# Side-chain swaps in a minibinder against a Flavobacteriaceae DUF952 domain-containing protein

Target sequence: MVLYEYMRLSDPQQWNELCNNGQIITHFASIDCKYSLYGLHKFIVEVELCITTDKIIGKKPFVETHAMEKYLGNFNIN

Starting binder, 74 residues: SASAWIIKLYAKKIVELMQQGKLGKLQKKAKNFKKMSKKERKELIREILSHFGDFQDKVIDDITDEVIRIVKNQ

The predicted pose of the binder on its target:
Amino acid sequence: MVLYEYMRLSDPQQWNELCNNGQIITHFASIDCKYSLYGLHKFIVEVELCITTDKIIGKKPFVETHAMEKYLGNFNIN
Amino acid sequence: SASAWIIKLYAKKIVELMQQGKLGKLQKKAKNFKKMSKKERKELIREILSHFGDFQDKVIDDITDEVIRIVKNQ
């Protein structure tokens, strides 16, 4: 399944596909928000969670390196 | 696969930081990367990656292998 085909699925079908075939890559948390990155087929699904409730706010499928800037910026080792 | 794509992205970022001397206290250790054992390389990569997120061990392995590949081709 390619990204375009995934994006045409209904929201429940997208969640079912992610739950069945997704691979967790990493989790990222900041003061205001929490994200989980999943590998799925040949694309990424970013899942956003509410930092206080852990309830799912949404998901965003993508393949673009620009979309990864929030995960790759602000590297700071003292 | 998508996992392969993201593994390459993180590996390239790590190599970039190593080349630019931007690993802070880890930089001295990173200068010895080519002389490290596979286990030592993985532990360094794990420590670097801990600043980007909480990574699965299998993903750390794959990123480490890709960093090794990039460094060997330079």

The target site combines strand residues (Q23–F28, F43, I44), a loop bearing H41 and K42, a largely hydrophobic helical surface (T65, M68, Y71, L72) and the tail around F75 and I77. The binder engages it through helix 1, parts of helices 2 to 4, and the loop before helix 4. All structures and binding effects described here are computed predictions, not experimental results.

Trial 1. Q56P replaces a binder loop glutamine that rests on target I24. The swap is computed to be favorable and becomes the running best. Proline only grazes target I24 and I25, so the benefit may come from stiffening the loop.

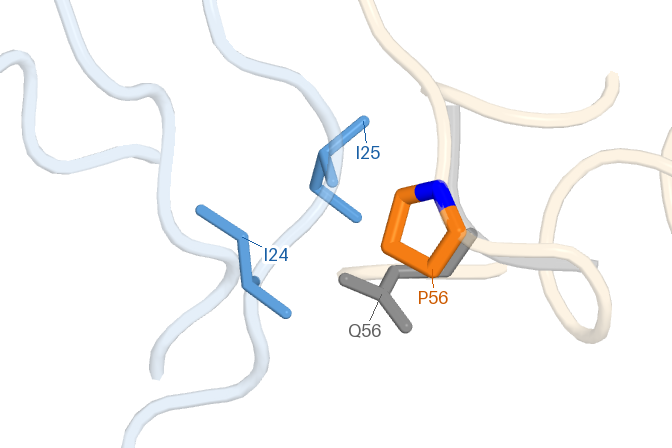
Q56P beside target I24 and I25, with the old side chain gray, the new one orange and target residues blue. The close-ups each come from a single predicted structure, whose polar contacts are dashed; the text follows the consensus of the predictions, so the two can differ.

Trial 2. V59M lengthens a helix 4 residue now only brushing target I24 and I25. It is predicted to be tolerated, without gain, and is not kept. Methionine reaches target I25, but contacts lost elsewhere may offset this.

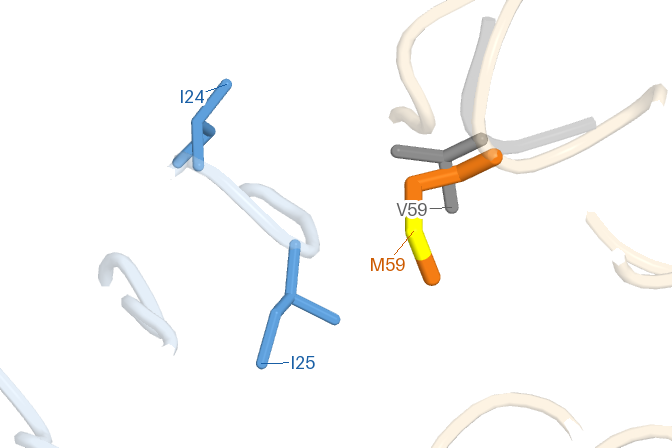
V59M with target I24 and I25.

Trial 3. G53Q and P56I alter loop residues lightly touching target T26/H27 and I24/I25, respectively. The pair is inferior by the score. Q53 meets target H27, F28 and Y71 and hydrogen-bonds to the Y71 backbone, while I56 lies against target I24. Losing the backbone shapes that glycine and proline favor may outweigh these additions.

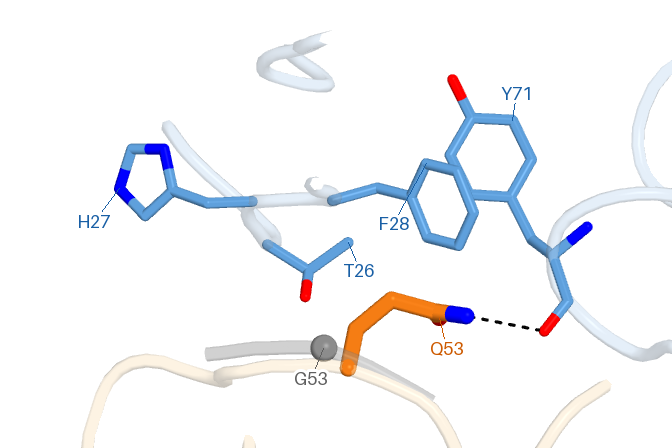
G53Q with target T26, H27, F28 and Y71.

Trial 4. A2Q and L9F change helix 1, where A2 nestles against target G39–K42, with a backbone hydrogen bond to H41, and L9 contacts target M68 and L72. The combination is computed to be unfavorable. No reliable binding pose emerges; either larger side chain could crowd the interface.

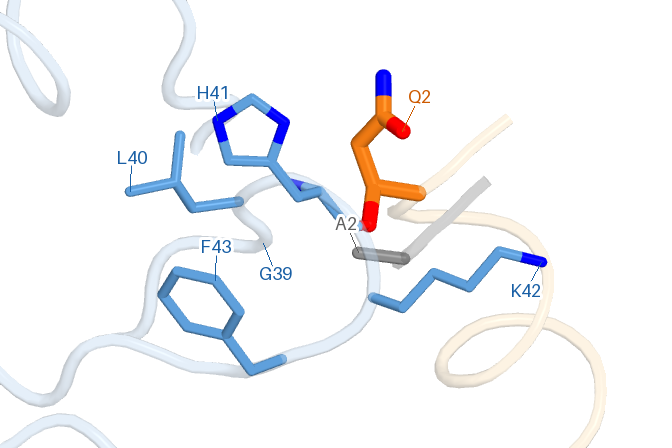
A2Q with target G39–F43.

Trial 5. V59F puts an aromatic ring where valine skims target I24 and I25. The modelled interface deteriorates. Phenylalanine contacts target I25 as methionine does, but its rigid ring may be harder to accommodate.

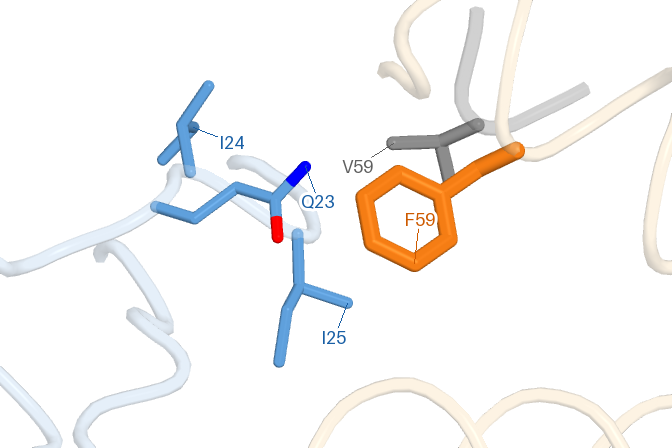
V59F with target Q23, I24 and I25.

Trial 6. A2F enlarges the alanine against target G39–K42, and K72Q changes a helix 4 residue without lasting target contact. Together they are predicted to be damaging. F2 retains target G39–H41 but loses K42 and the backbone bond to H41, a plausible cost, although the swaps are not separated.

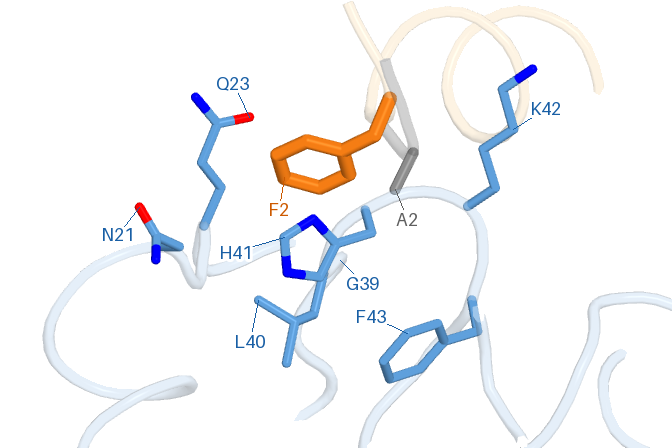
A2F with target N21, Q23 and G39–F43.

Trial 7. Y10L replaces the helix 1 tyrosine lying across target M68 and L72. By the score, the variant is inferior. Leucine reaches only L72, and binder L9 loses that same partner, suggesting that the broad ring helps seat the helix.

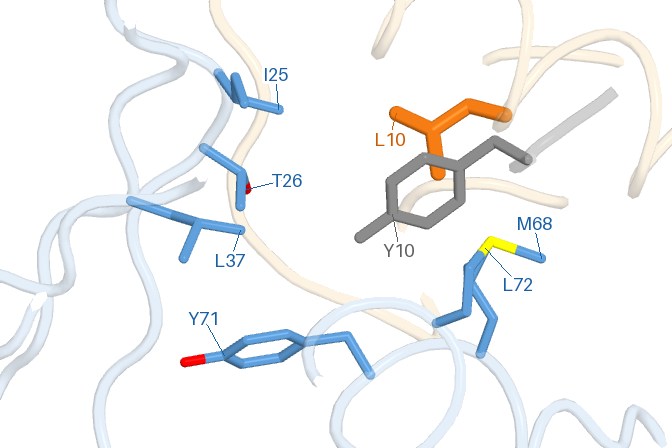
Y10L with target residues including M68, Y71 and L72.

Trial 8. I48M changes a helix 3 residue touching target F75. The computed effect is neutral, and the running best stands. Methionine keeps the contact, so either hydrophobic side chain seems adequate.

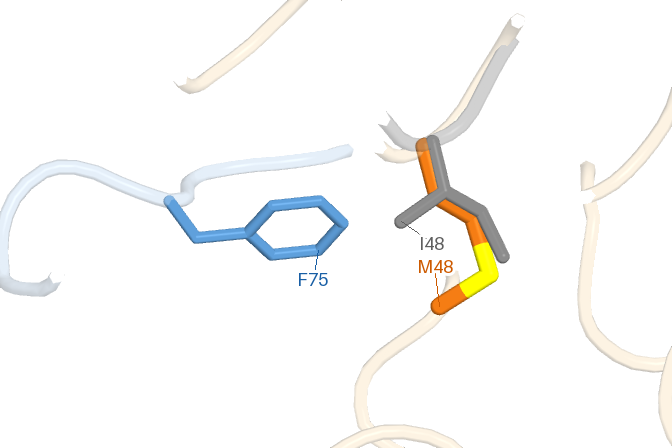
I48M with target F75.

Trial 9. W5L shrinks a helix 1 residue on target I44, while D54A trims a loop residue whose backbone hydrogen-bonds to target T26 and H27. The modelled interface improves, and both swaps are carried forward. L5 contacts target T65, A54 keeps the backbone bonds, and binder V59 regains target I25. Less bulk or the removal of a charge may allow a better fit; neither swap is tested alone.

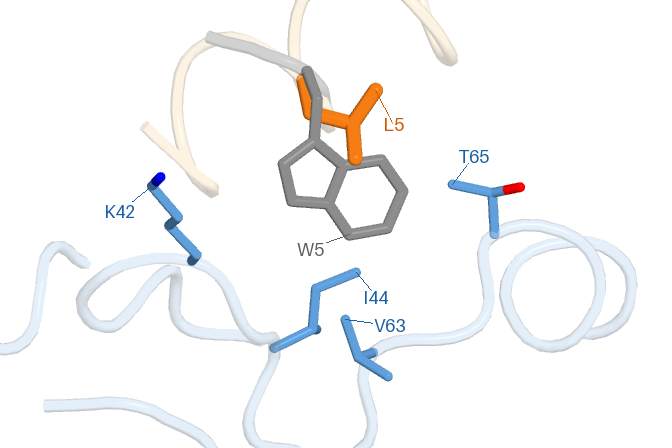
W5L with target K42, I44, V63 and T65.

Trial 10. A2F is paired with K22N. Binder A2 now contacts target G39, K42 and F43 and bonds to H41, while loop residue K22 grazes target F75. The result is computed to be strongly unfavorable. N22 stays peripheral, but F2 shifts onto target H41–I44 without the backbone bond, and binder L5 and V59 lose contacts. The ring probably displaces the start of helix 1.

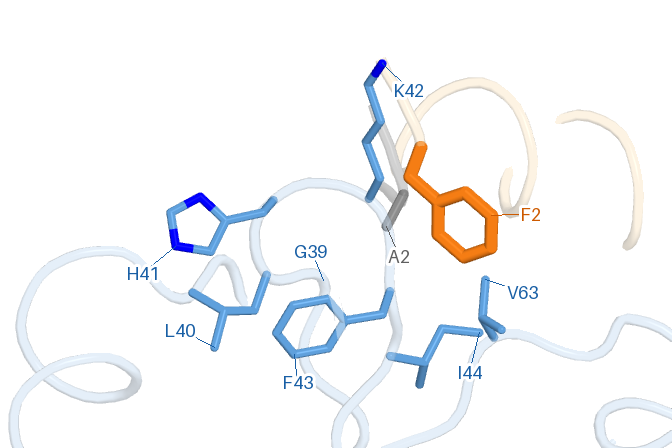
A2F with target G39–I44 and V63.

Trial 11. G53I adds a branched side chain to the loop glycine skirting target T26–F28. This is predicted to be severely damaging. The binder can no longer be placed with confidence, suggesting that the loop needs glycine's small size or backbone freedom.

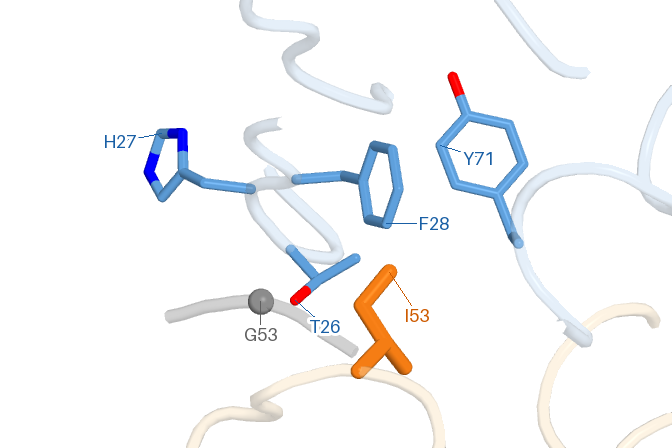
G53I with target T26, H27, F28 and Y71.

Trial 12. Y10L and G53H replace the tyrosine on target M68 and L72 and the glycine near target T26–F28. The pair is far inferior by the score, and its pose is uncertain. Because Y10L alone costs less in an earlier background, histidine probably adds to the penalty.

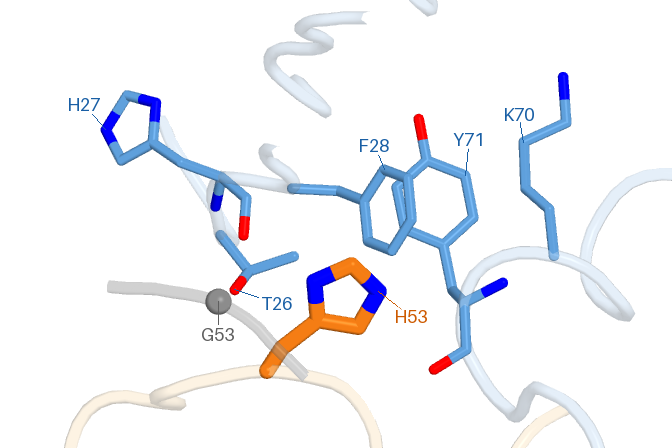
G53H with target T26–F28, K70 and Y71.

Trial 13. K25F changes a loop lysine at the edge of target I77 and N78, and L44F a helix 3 residue with no persistent target contact. The swaps are predicted to be advantageous and join the running best. F25 rests on target I77, while F44 stays off the interface. Binder H51 gains packing and a backbone hydrogen bond with target N76, and L9 regains target L72, though I48 leaves target F75. A hydrophobic partner may steady the target's tail, but F44 could also contribute through the binder's fold.

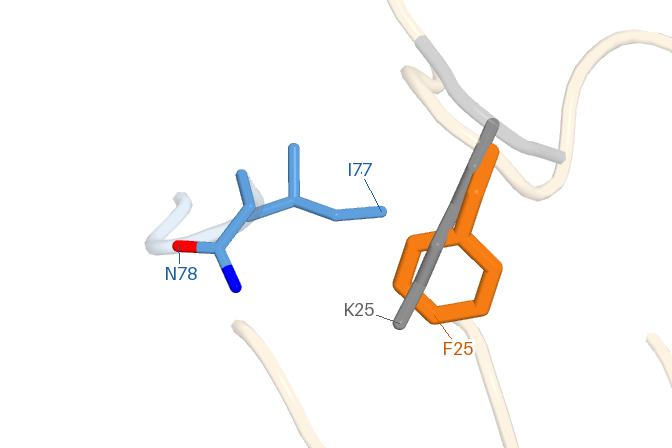
K25F with target I77 and N78.

Trial 14. S1Q alters the terminal serine near target H41, and I6Y the helix 1 isoleucine bridging target I25 and I44. The modelled interface deteriorates sharply. Q1 makes only glancing contacts, Y6 keeps target I25 alone, and binder H51 loses its backbone-to-backbone bond with target N76. Tyrosine may be too large for this hydrophobic niche.

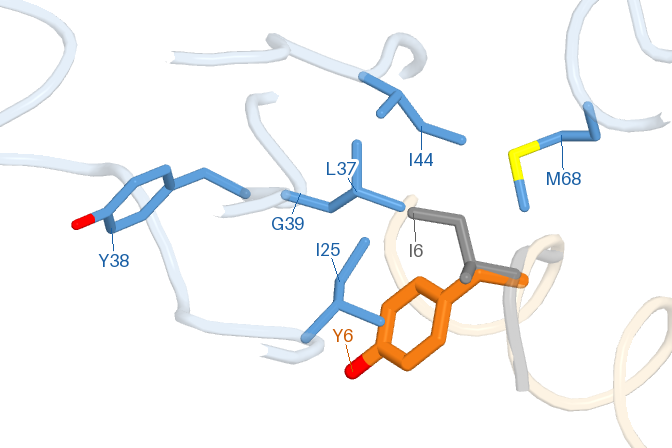
I6Y with target residues including I25, I44 and M68.

Trial 15. Y10D substitutes aspartate for the tyrosine, now resting on target L72. It is computed to be highly unfavorable, and no dependable pose results. A short, charged side chain is probably a poor match for this nonpolar surface.

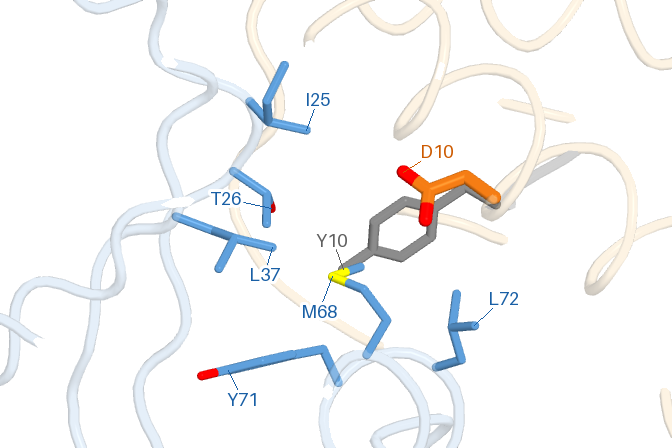
Y10D laid onto the earlier design's pose, with target residues including M68, Y71 and L72.

Trial 16. K13H changes a helix 1 lysine lying on target L72, and V59A shortens the valine on target I25. By the score, this variant is markedly inferior. H13 keeps the L72 contact and adds a hydrogen bond to its backbone, but A59 scarcely reaches I25, and binder H51 loosens from target N76. The lost packing may outweigh the new bond, though either swap could be responsible.

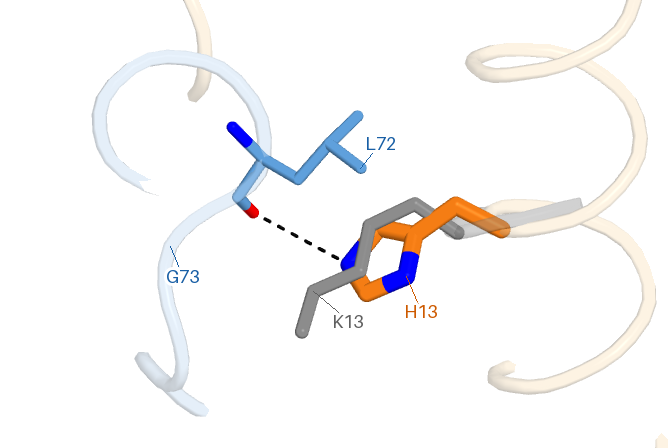
K13H with target L72 and G73.

Trial 17. F25L and F55W replace loop phenylalanines that contact target I77 and I25/T26, respectively. The pair is predicted to be very damaging. W55 keeps its partners, whereas L25 largely withdraws from target I77 and binder H51 loses its hydrogen bonds to target N76. A looser hold on the tail is a likely cause, but strain from tryptophan is not excluded.

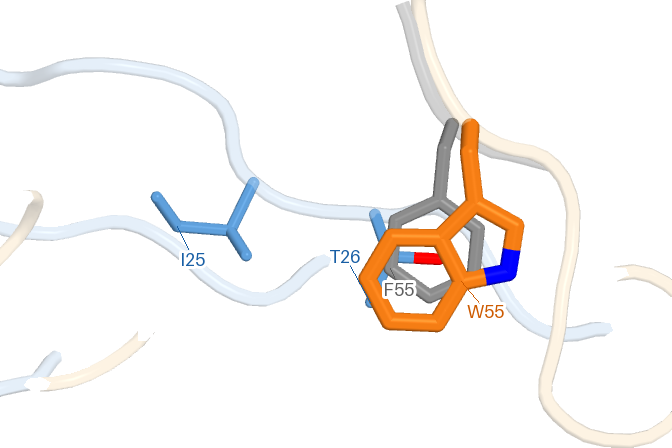
F55W with target I25 and T26.

Trial 18. L23V shortens a loop leucine on target F75, and H51W enlarges the helix 3 histidine that spans target F75–I77 and bonds to N76. The modelled interface deteriorates. V23 has no stable contact, W51 keeps F75 and I77 but loses N76, and binder F25 and L26 leave target I77. Either change may disturb the surface that cradles the tail.

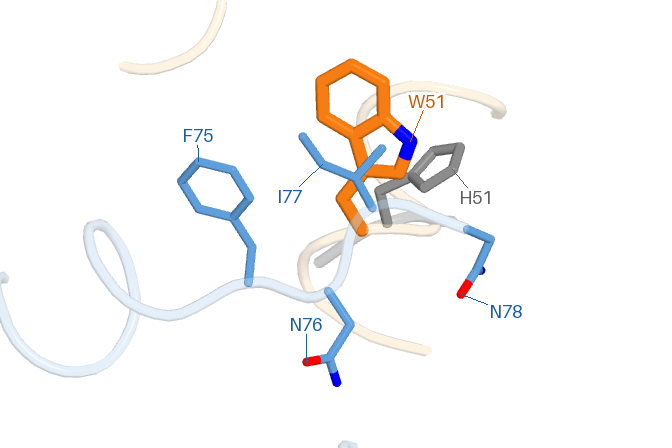
H51W with target F75–N78.

The best design overall comes from trial 13 and carries W5L, K25F, L44F, D54A and Q56P. It is far superior to the start by the score, and its interface is predicted with confidence.

Final binder: SASALIIKLYAKKIVELMQQGKLGFLQKKAKNFKKMSKKERKEFIREILSHFGAFPDKVIDDITDEVIRIVKNQ

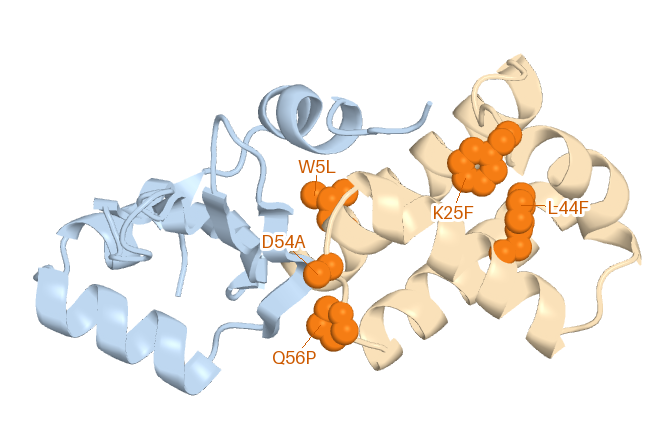
The final complex, with the target pale blue, the binder pale orange and side chains that differ from the start as orange spheres.

The predictions favor a mostly hydrophobic binder face held by backbone hydrogen bonds. On helix 1, this means a small A2 bonded to target H41, a polar S3 at target Q23, aliphatic L5, I6 and L9 across target T65, I25, I44 and M68, and an aromatic Y10 beside K13 on target L72. Along the target's I24–H27 strand, they favor a loop with G53 and P56, backbone bonds from position 54, and hydrophobic F55 and V59 over target I25. At the tail, binder L17, L23 and F52 cover target F75, F25 and L26 cover target I77, and H51 bonds to target N76.

The predictions disfavor replacing G53, placing leucine or aspartate at position 10, and placing phenylalanine at 59. Paired swaps also caution against extra bulk at positions 2, 6 and 51. Added contacts alone do not ensure better predicted binding, particularly when existing backbone bonds are lost.